User: The target is an S24 family peptidase from an Alphaproteobacteria bacterium: MTGTEPIPVRSAARGGGDQEMFLEDGPIGYTPRPSNLNGVRGAYAIYMIGDSMEPRYQQGWLLHVNPFKPAIRGRDVVVYKKDKAALIKQFVGWERDALVLRQLNPARELKIPREEVAEVHLVVGVDQEG

The starting antibody Fv, numbered sequentially along each chain, is: VH: QVQLVQSGAEVKKPGSSVKVSCKASGGSFSSSAIGWVRQAPGQGLEWMGVILVFFGLTDYPQRFQGRVTITADESTATAYMELRSLRSDDTAVYYCARNDEELLDPFLYAYWGQGTLVTVSS VL: DIQMTQSPSSLSASVGDRVTITCRASDMDEDFLNWYQHKPGEAPKLLIYSASSLQTGVPSRFSGSGSGTDFTLTINNLQPEDFATYYCQQDEDTPVSFGGGTKVEIK

Folding the sequences together gives this model.
């Protein structure tokens, strides 16, 4: 059975600046697969930590993530850095040598040096009940 | 400058397996997506799957699920594609491809290996 | 899964001609559509990404257009080195899929 099983819930601990998270080992549970992730074997869920995307996402809401979709301007992403830090922000685009992101609270742009970025995964849904 | 160099041609019997290597140089291997694409004689390009190297996440078309395994070894900057239970219609040139360095679109294949001919015959 | 239908499957043209190749997606919302050139004995080469963006180093006689489900590759002023097979490819959803290819033969 491929792509129909529950998706793993990944856990992270708050740390670092810019409301970064650091992923913990292994999933902490499983959640029902949303229909827009059917067939996506690497799909996962992750809890929103911190308030930087309020009011769009509250802390403790469960975000659904597709690692196999490209980042789309104006959509939200989970950005993983090579040091294993992660951020959840709105994708703005690329400048010369930086990934440009936006947070909602406080509203501001952030720039991550391109060389620090490992992967960028697309947020494709949210579950308020966790 | 990113370059991808693949292992040499192979001749295999039906029912066996093949593992093609793809050694990368230049760019950042750890933040790359490596895809595999094949072309059978007289046919078009067929996507076989991808690995997102940093987390080792893989995805494959349903028709290859269970027969193909894509892996990566960061210490040698080498990706591998293993195809099992070979059939004569698996005869093809197999390419590895890497995503563009300027955009993190995992399927924008800006860099390609030279291709590896795998011939499956009884 | 997104199916890509490419037409024509082959065509013959003269040097200097304008050639148009079409690609239709069964279902797409974004313009993540790329074009590749594949010559015998060589690896594929990326020409156009995101429907209309020209890859670095690709001659400006190549252009892409379209959105949604209908996309076009245009080659103006066809040159002898443009003999090749051309493929569209969507990268909006996995599994990634290619069109069936268009073989361009120079008269």
């Amino acid at each position: 059975m491929t792509g129909t099983e529950p998706i793993p819930v990944r856990s992270a601990a708050r740390g670092g600046g810019d409301q970064e998270m650091f992923l913990e080992d292994g999933p902490i549970g499983y959640t029902p697969r949303p229909s827009n992730l059917n067939g996506v074997r690497g799909a996962y869920a992750i809890y929103m930590i911190g308030d930087s995307m309020e009011p769009r996402y509250q802390q403790g809401w469960l975000l659904h993530v597709n690692p196999f979709k490209p980042a789309i301007r104006g959509r939200d992403v989970v950005v993983y850095k090579k040091d294993k830090a992660a951020l959840i922000k709105q994708f703005v685009g690329w400048e010369r040598d930086a990934l440009v992101l936006r947070q909602l609270n406080p509203a501001r742009e952030l720039k991550i040096p391109r060389e620090e970025v490992a992967e960028v995964h697309l947020v494709v849904g949210v579950d308020q009940e966790g | 400058q990113v370059q991808l160099v693949q292992s040499g041609a192979e001749v295999k019997k039906p029912g066996s397996s093949v593992k093609v290597s793809c050694k990368a140089s230049g760019g950042s291997f750890s933040s790359s997506a490596i895809g595999w694409v094949r072309q059978a004689p007289g046919q078009g390009l067929e996507w076989m799957g991808v690995i997102l190297v940093f987390f080792g996440l893989t995805d494959y078309p349903q028709r290859f699920q269970g027969r193909v395994t894509i892996t990566a070894d960061e210490s040698t900057a080498t990706a591998y594609m293993e195809l099992r239970s070979l059939r004569s219609d698996d005869t093809a040139v197999y390419y590895c491809a890497r995503n563009d360095e300027e955009l993190l679109d995992p399927f924008l294949y800006a860099y390609w290996g030279q291709g590896t001919l795998v011939t499956v015959s009884s | 899964d997104i199916q890509m239908t490419q037409s024509p499957s082959s065509l013959s043209a003269s040097v200097g001609d304008r050639v148009t190749i079409t690609c239709r997606a069964s279902d797409m919302d974004e313009d993540f559509l790329n074009w590749y050139q594949h010559k015998p004995g060589e690896a594929p080469k990326l020409l156009i990404y995101s429907a209309s963006s020209l890859q670095t180093g690709v001659p400006s006689r190549f252009s892409g257009s379209g959105s949604g489900t209908d996309f076009t590759l245009t080659i103006n002023n066809l040159q002898p080195e443009d003999f090749a097979t051309y493929y569209c490819q969507q990268d909006e959803d996995t599994p990634v899929s290619f069109g069936g290819g268009t073989k361009v033969e120079i008269k």

Reply: All structures and binding effects discussed here come from computation, not measurement.

User: The first trial is VH L103→N in CDR-H3, where the leucine only grazes target W94 and R114. What's its effect on binding?

Reply: Positive, by prediction, so it enters the parent sequence. The backbone of N103 hydrogen-bonds to target W94. A smaller, polar residue may let the loop settle where leucine offered little packing.

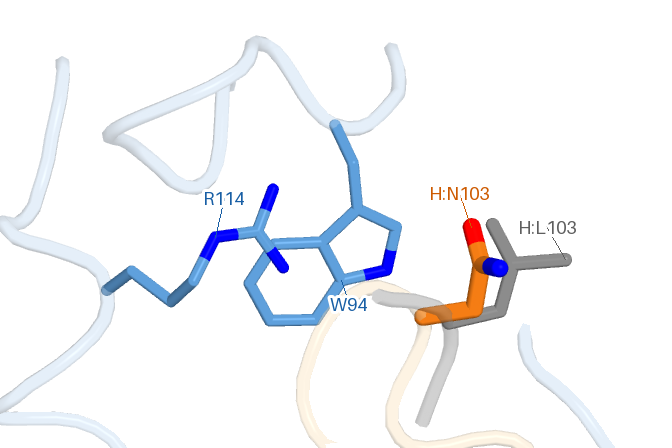
VH L103→N near target W94 and R114, with the old side chain gray, the new one orange and target residues blue. In every panel, a dashed line is a polar contact in that particular model; the discussion ignores those that don't recur across predictions.

User: VH L104 rests on target W94 and V117, and VL F32 on target P70 and I72. Does VH L104→F + VL F32→W favour binding or disfavour it?

Reply: The prediction strongly disfavours it. F104 adds target A118, but VL W32 loses I72, and hydrogen bonds from VH S28 to target K82 and VH F55 to target E119 disappear. The larger rings may displace the binder, though neither can be blamed individually.

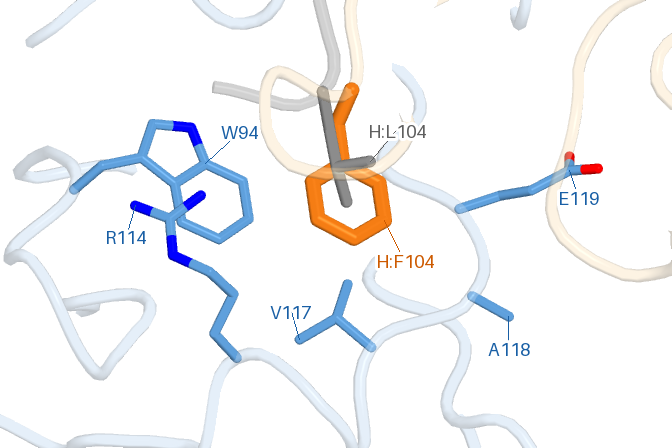
VH L104→F with target W94, V117 and A118.

User: In CDR-H2, VH F54 lies against target K82, K84, A118 and E119, its backbone bonding to E119. VH D59 touches target F68. Does VH F54→V + VH D59→G tend to improve or spoil binding?

Reply: It is predicted to spoil it badly. V54 keeps only packing on E119, G59 hardly reaches F68, and VH 54 and 55 both lose their backbone bonds to E119. Lost packing is a likely cause, but the changes are not separated.

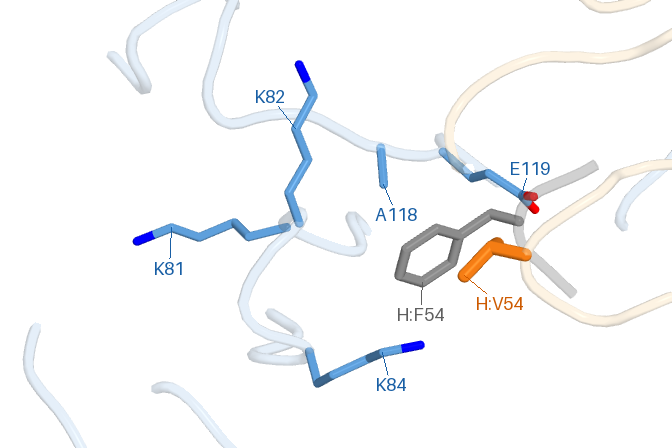
VH F54→V with target K82, K84, A118 and E119.

User: VH S31 in CDR-H1 sits against target A118. Does VH S31→M compromise recognition?

Reply: Yes, predicted recognition is compromised. Methionine keeps A118 and reaches target K82, but VH S28 loses its hydrogen bond to that lysine. The longer side chain may crowd a polar contact.

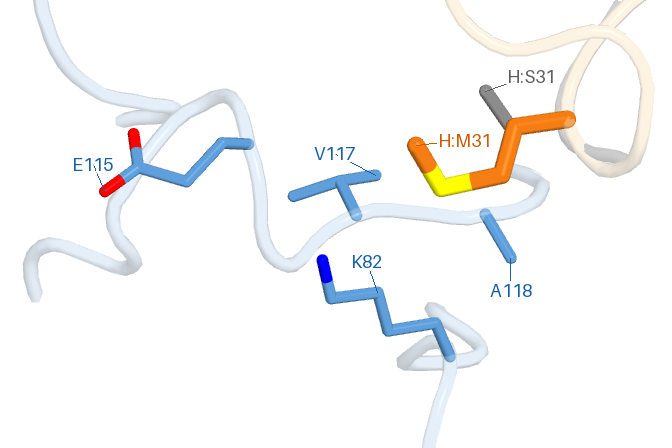
VH S31→M with target K82 and A118.

User: VL D91 in CDR-L3 just brushes target P70. What's the effect of VL D91→M?

Reply: Neutral, as modelled, so the parent sequence stays. Methionine also only skims P70. Elsewhere, packing on target F68 shifts and VH F55 loses its bond to target E119, without a clear net effect.

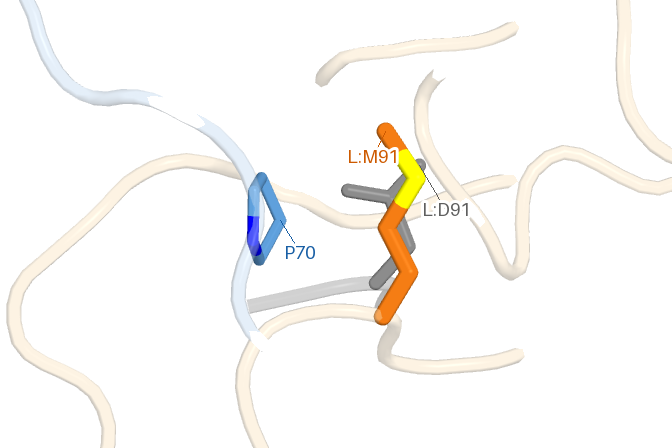
VL D91→M beside target P70.

User: Returning to VH D59, which touches target F68, does VH D59→E favour binding or disfavour it?

Reply: Neither, the prediction suggests, and aspartate stays. Glutamate keeps F68 and hydrogen-bonds to the backbone of target R41. The longer chain's extra flexibility may offset that bond.

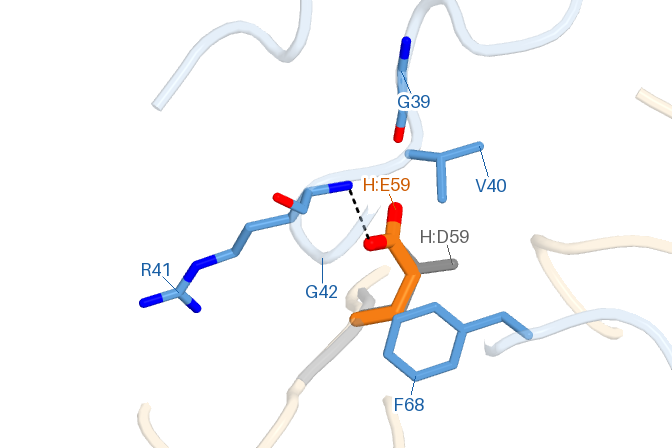
VH D59→E with target R41 and F68.

User: VH S31 contacts target A118, and VH F54 spans target K82, K84, A118 and E119. Does VH S31→M + VH F54→Y tend to improve or spoil binding?

Reply: It spoils predicted binding severely. M31 again reaches K82, while Y54 retains only K84. Hydrogen bonds to target K82, E119 and W94 are lost. Since S31→M alone costs less, tyrosine probably adds harm, perhaps because its hydroxyl does not fit.

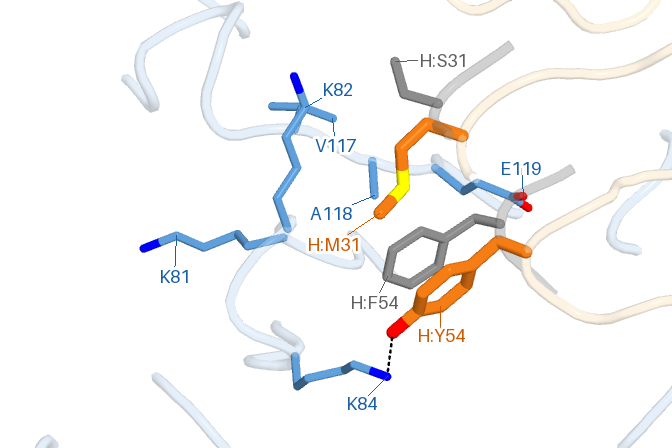
VH S31→M + VH F54→Y with target K82, K84, A118 and E119.

User: VH L52 in CDR-H2 leans on target P67 and F68. Does VH L52→I compromise recognition?

Reply: Yes, according to the model. Isoleucine keeps both contacts, but VH F54 and F55 lose their backbone bonds to target E119, and VH S28 its bond to target K82. Branching nearer the backbone may distort the loop.

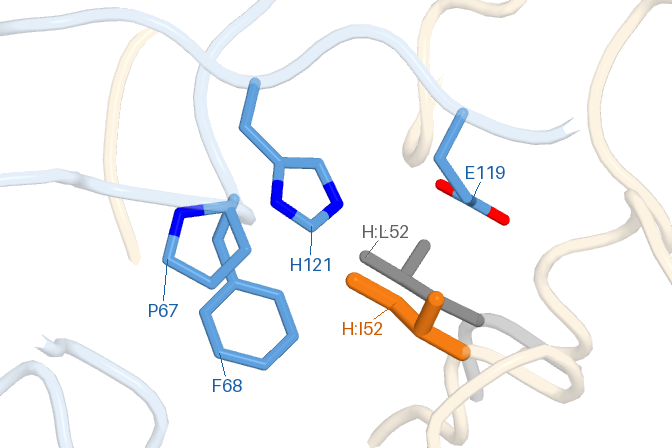
VH L52→I with target P67, F68 and E119.

User: Nearby, VH V50 also meets target F68. What's the effect of VH V50→Y?

Reply: Strongly negative, by prediction. The modelled complex is too uncertain to read contacts from. Tyrosine may simply be too large for the space beside F68.

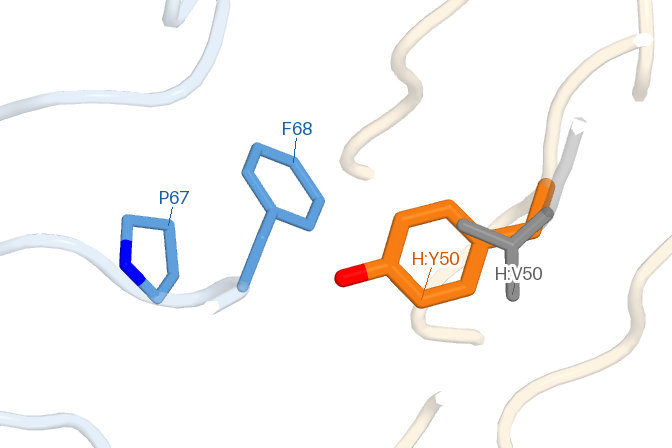
VH V50→Y near target P67 and F68.

User: VL T94 in CDR-L3 has only glancing contact with target F68. Does VL T94→Y favour binding or disfavour it?

Reply: The model disfavours it. Tyrosine packs against target G39, V40 and F68, and VH D59 gains a bond to the backbone of target R41, although VH L57 leaves F68. These mostly added contacts do not explain the decline.

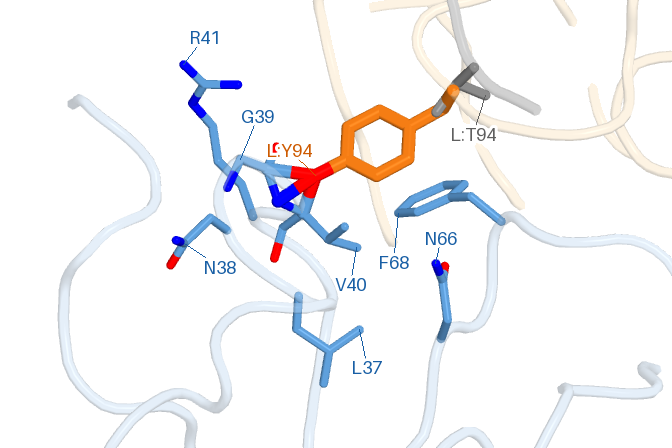
VL T94→Y with target G39, V40 and F68.

User: VH F55 in CDR-H2 covers target L23, Y80, E119 and H121, with a backbone bond to E119. VL F32 touches target P70 and I72. Does VH F55→L + VL F32→M tend to improve or spoil binding?

Reply: It tends to spoil it in the prediction. L55 keeps only Y80 and the backbone bond, while VL M32 loses I72, as tryptophan did. Either change could be responsible.

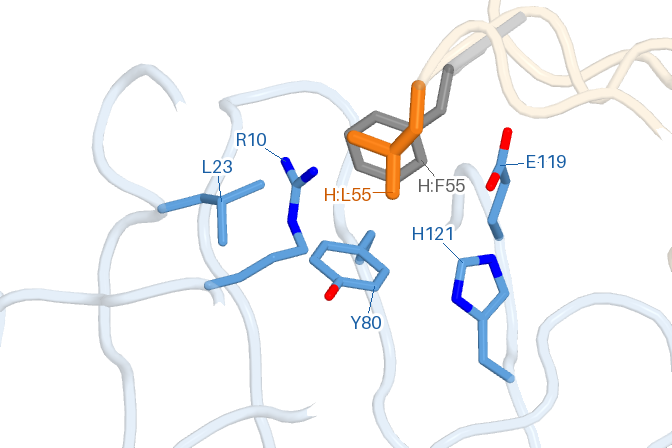
VH F55→L with target L23, Y80, E119 and H121.

User: With VH F55 still against target L23, Y80, E119 and H121, does VH F55→S compromise recognition?

Reply: No, predicted recognition improves, and the change joins the parent sequence. Serine gives up the ring's packing but keeps the backbone bond to E119 and adds another through its hydroxyl. VH F54 now reaches Y80. A small donor apparently suits this glutamate better than hydrophobic bulk.

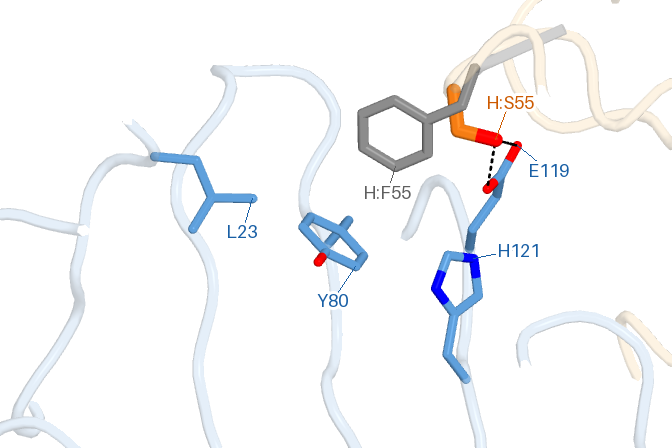
VH F55→S with target Y80, E119 and H121.

User: In CDR-H3, VH N103 bonds through its backbone to target W94, and VH F107 packs against target F68. What's the effect of VH N103→T + VH F107→N?

Reply: Positive, as computed, and both are carried forward. T103 preserves the W94 bond, while N107 hydrogen-bonds to the backbone of F68. VH T58 and D59 also gain bonds to the backbones of target G42 and R41, respectively. The binder may sit closer to these target loops, but neither change can be credited alone.

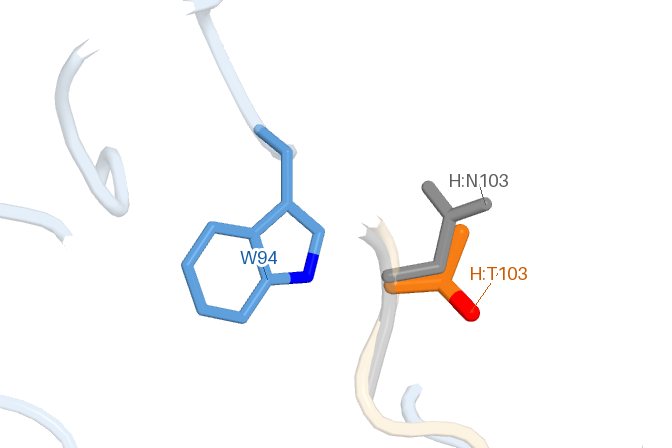
VH N103→T beside target W94.

User: VL D91 still makes only faint contact with target P70. Does VL D91→S favour binding or disfavour it?

Reply: Neither, it seems from the prediction, so aspartate remains. Serine is just as marginal at P70. Together with the methionine result, this suggests the side chain matters little here.

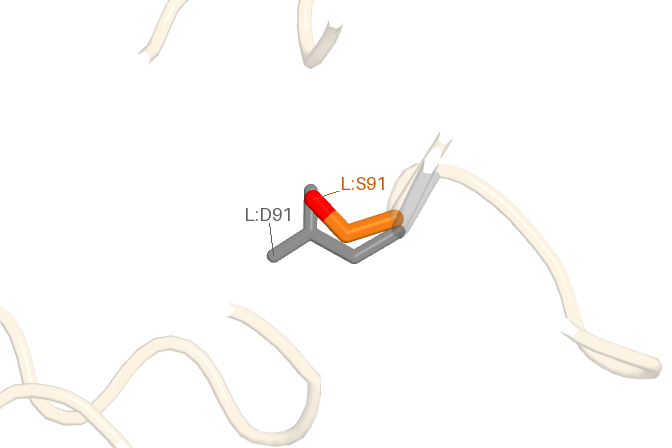
VL D91→S, with no target residue close enough to be drawn.

User: Which design is best overall?

Reply: The one carrying VH F55→S + VH L103→T + VH F107→N relative to the start. It is predicted to bind far better, with a confidently modelled interface: VH: QVQLVQSGAEVKKPGSSVKVSCKASGGSFSSSAIGWVRQAPGQGLEWMGVILVFSGLTDYPQRFQGRVTITADESTATAYMELRSLRSDDTAVYYCARNDEETLDPNLYAYWGQGTLVTVSS VL: DIQMTQSPSSLSASVGDRVTITCRASDMDEDFLNWYQHKPGEAPKLLIYSASSLQTGVPSRFSGSGSGTDFTLTINNLQPEDFATYYCQQDEDTPVSFGGGTKVEIK

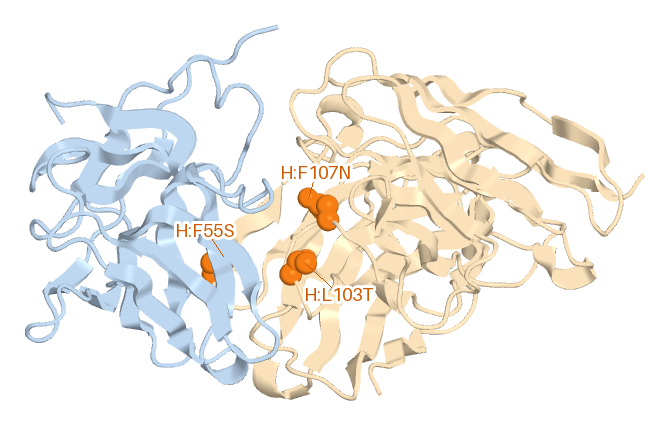
The final complex, with the target pale blue, the binder pale orange and side chains that differ from the start as orange spheres.

User: What does this target want from a binder?

Reply: At the target strand bearing A118 and E119, the predictions favour phenylalanine at VH 54 for packing, serine at VH 55 for hydrogen bonding, and a small VH 31 that leaves room around target K82.

Around target P67 and F68, they favour the compact hydrophobic VH V50 and L52, with VH D59 and N107 bonding to exposed target backbone. Near target W94 and V117, the favoured design has a small polar VH 103 beside VH L104, while the backbones of VH E101 and E102 hold target R114. VL F32 covers target P70 and I72, and VL D93 forms a salt bridge with target K69. VL 91 appears tolerant.

The predictions argue against extra bulk at VH 31, VH 50 and VL 94, and against isoleucine at VH 52. Replacing VH F54, VH L104 or VL F32 also looks risky, although those changes appear only in pairs. Overall, they favour well-placed hydrogen bonds, especially to target E119, over larger side chains that merely touch more surface.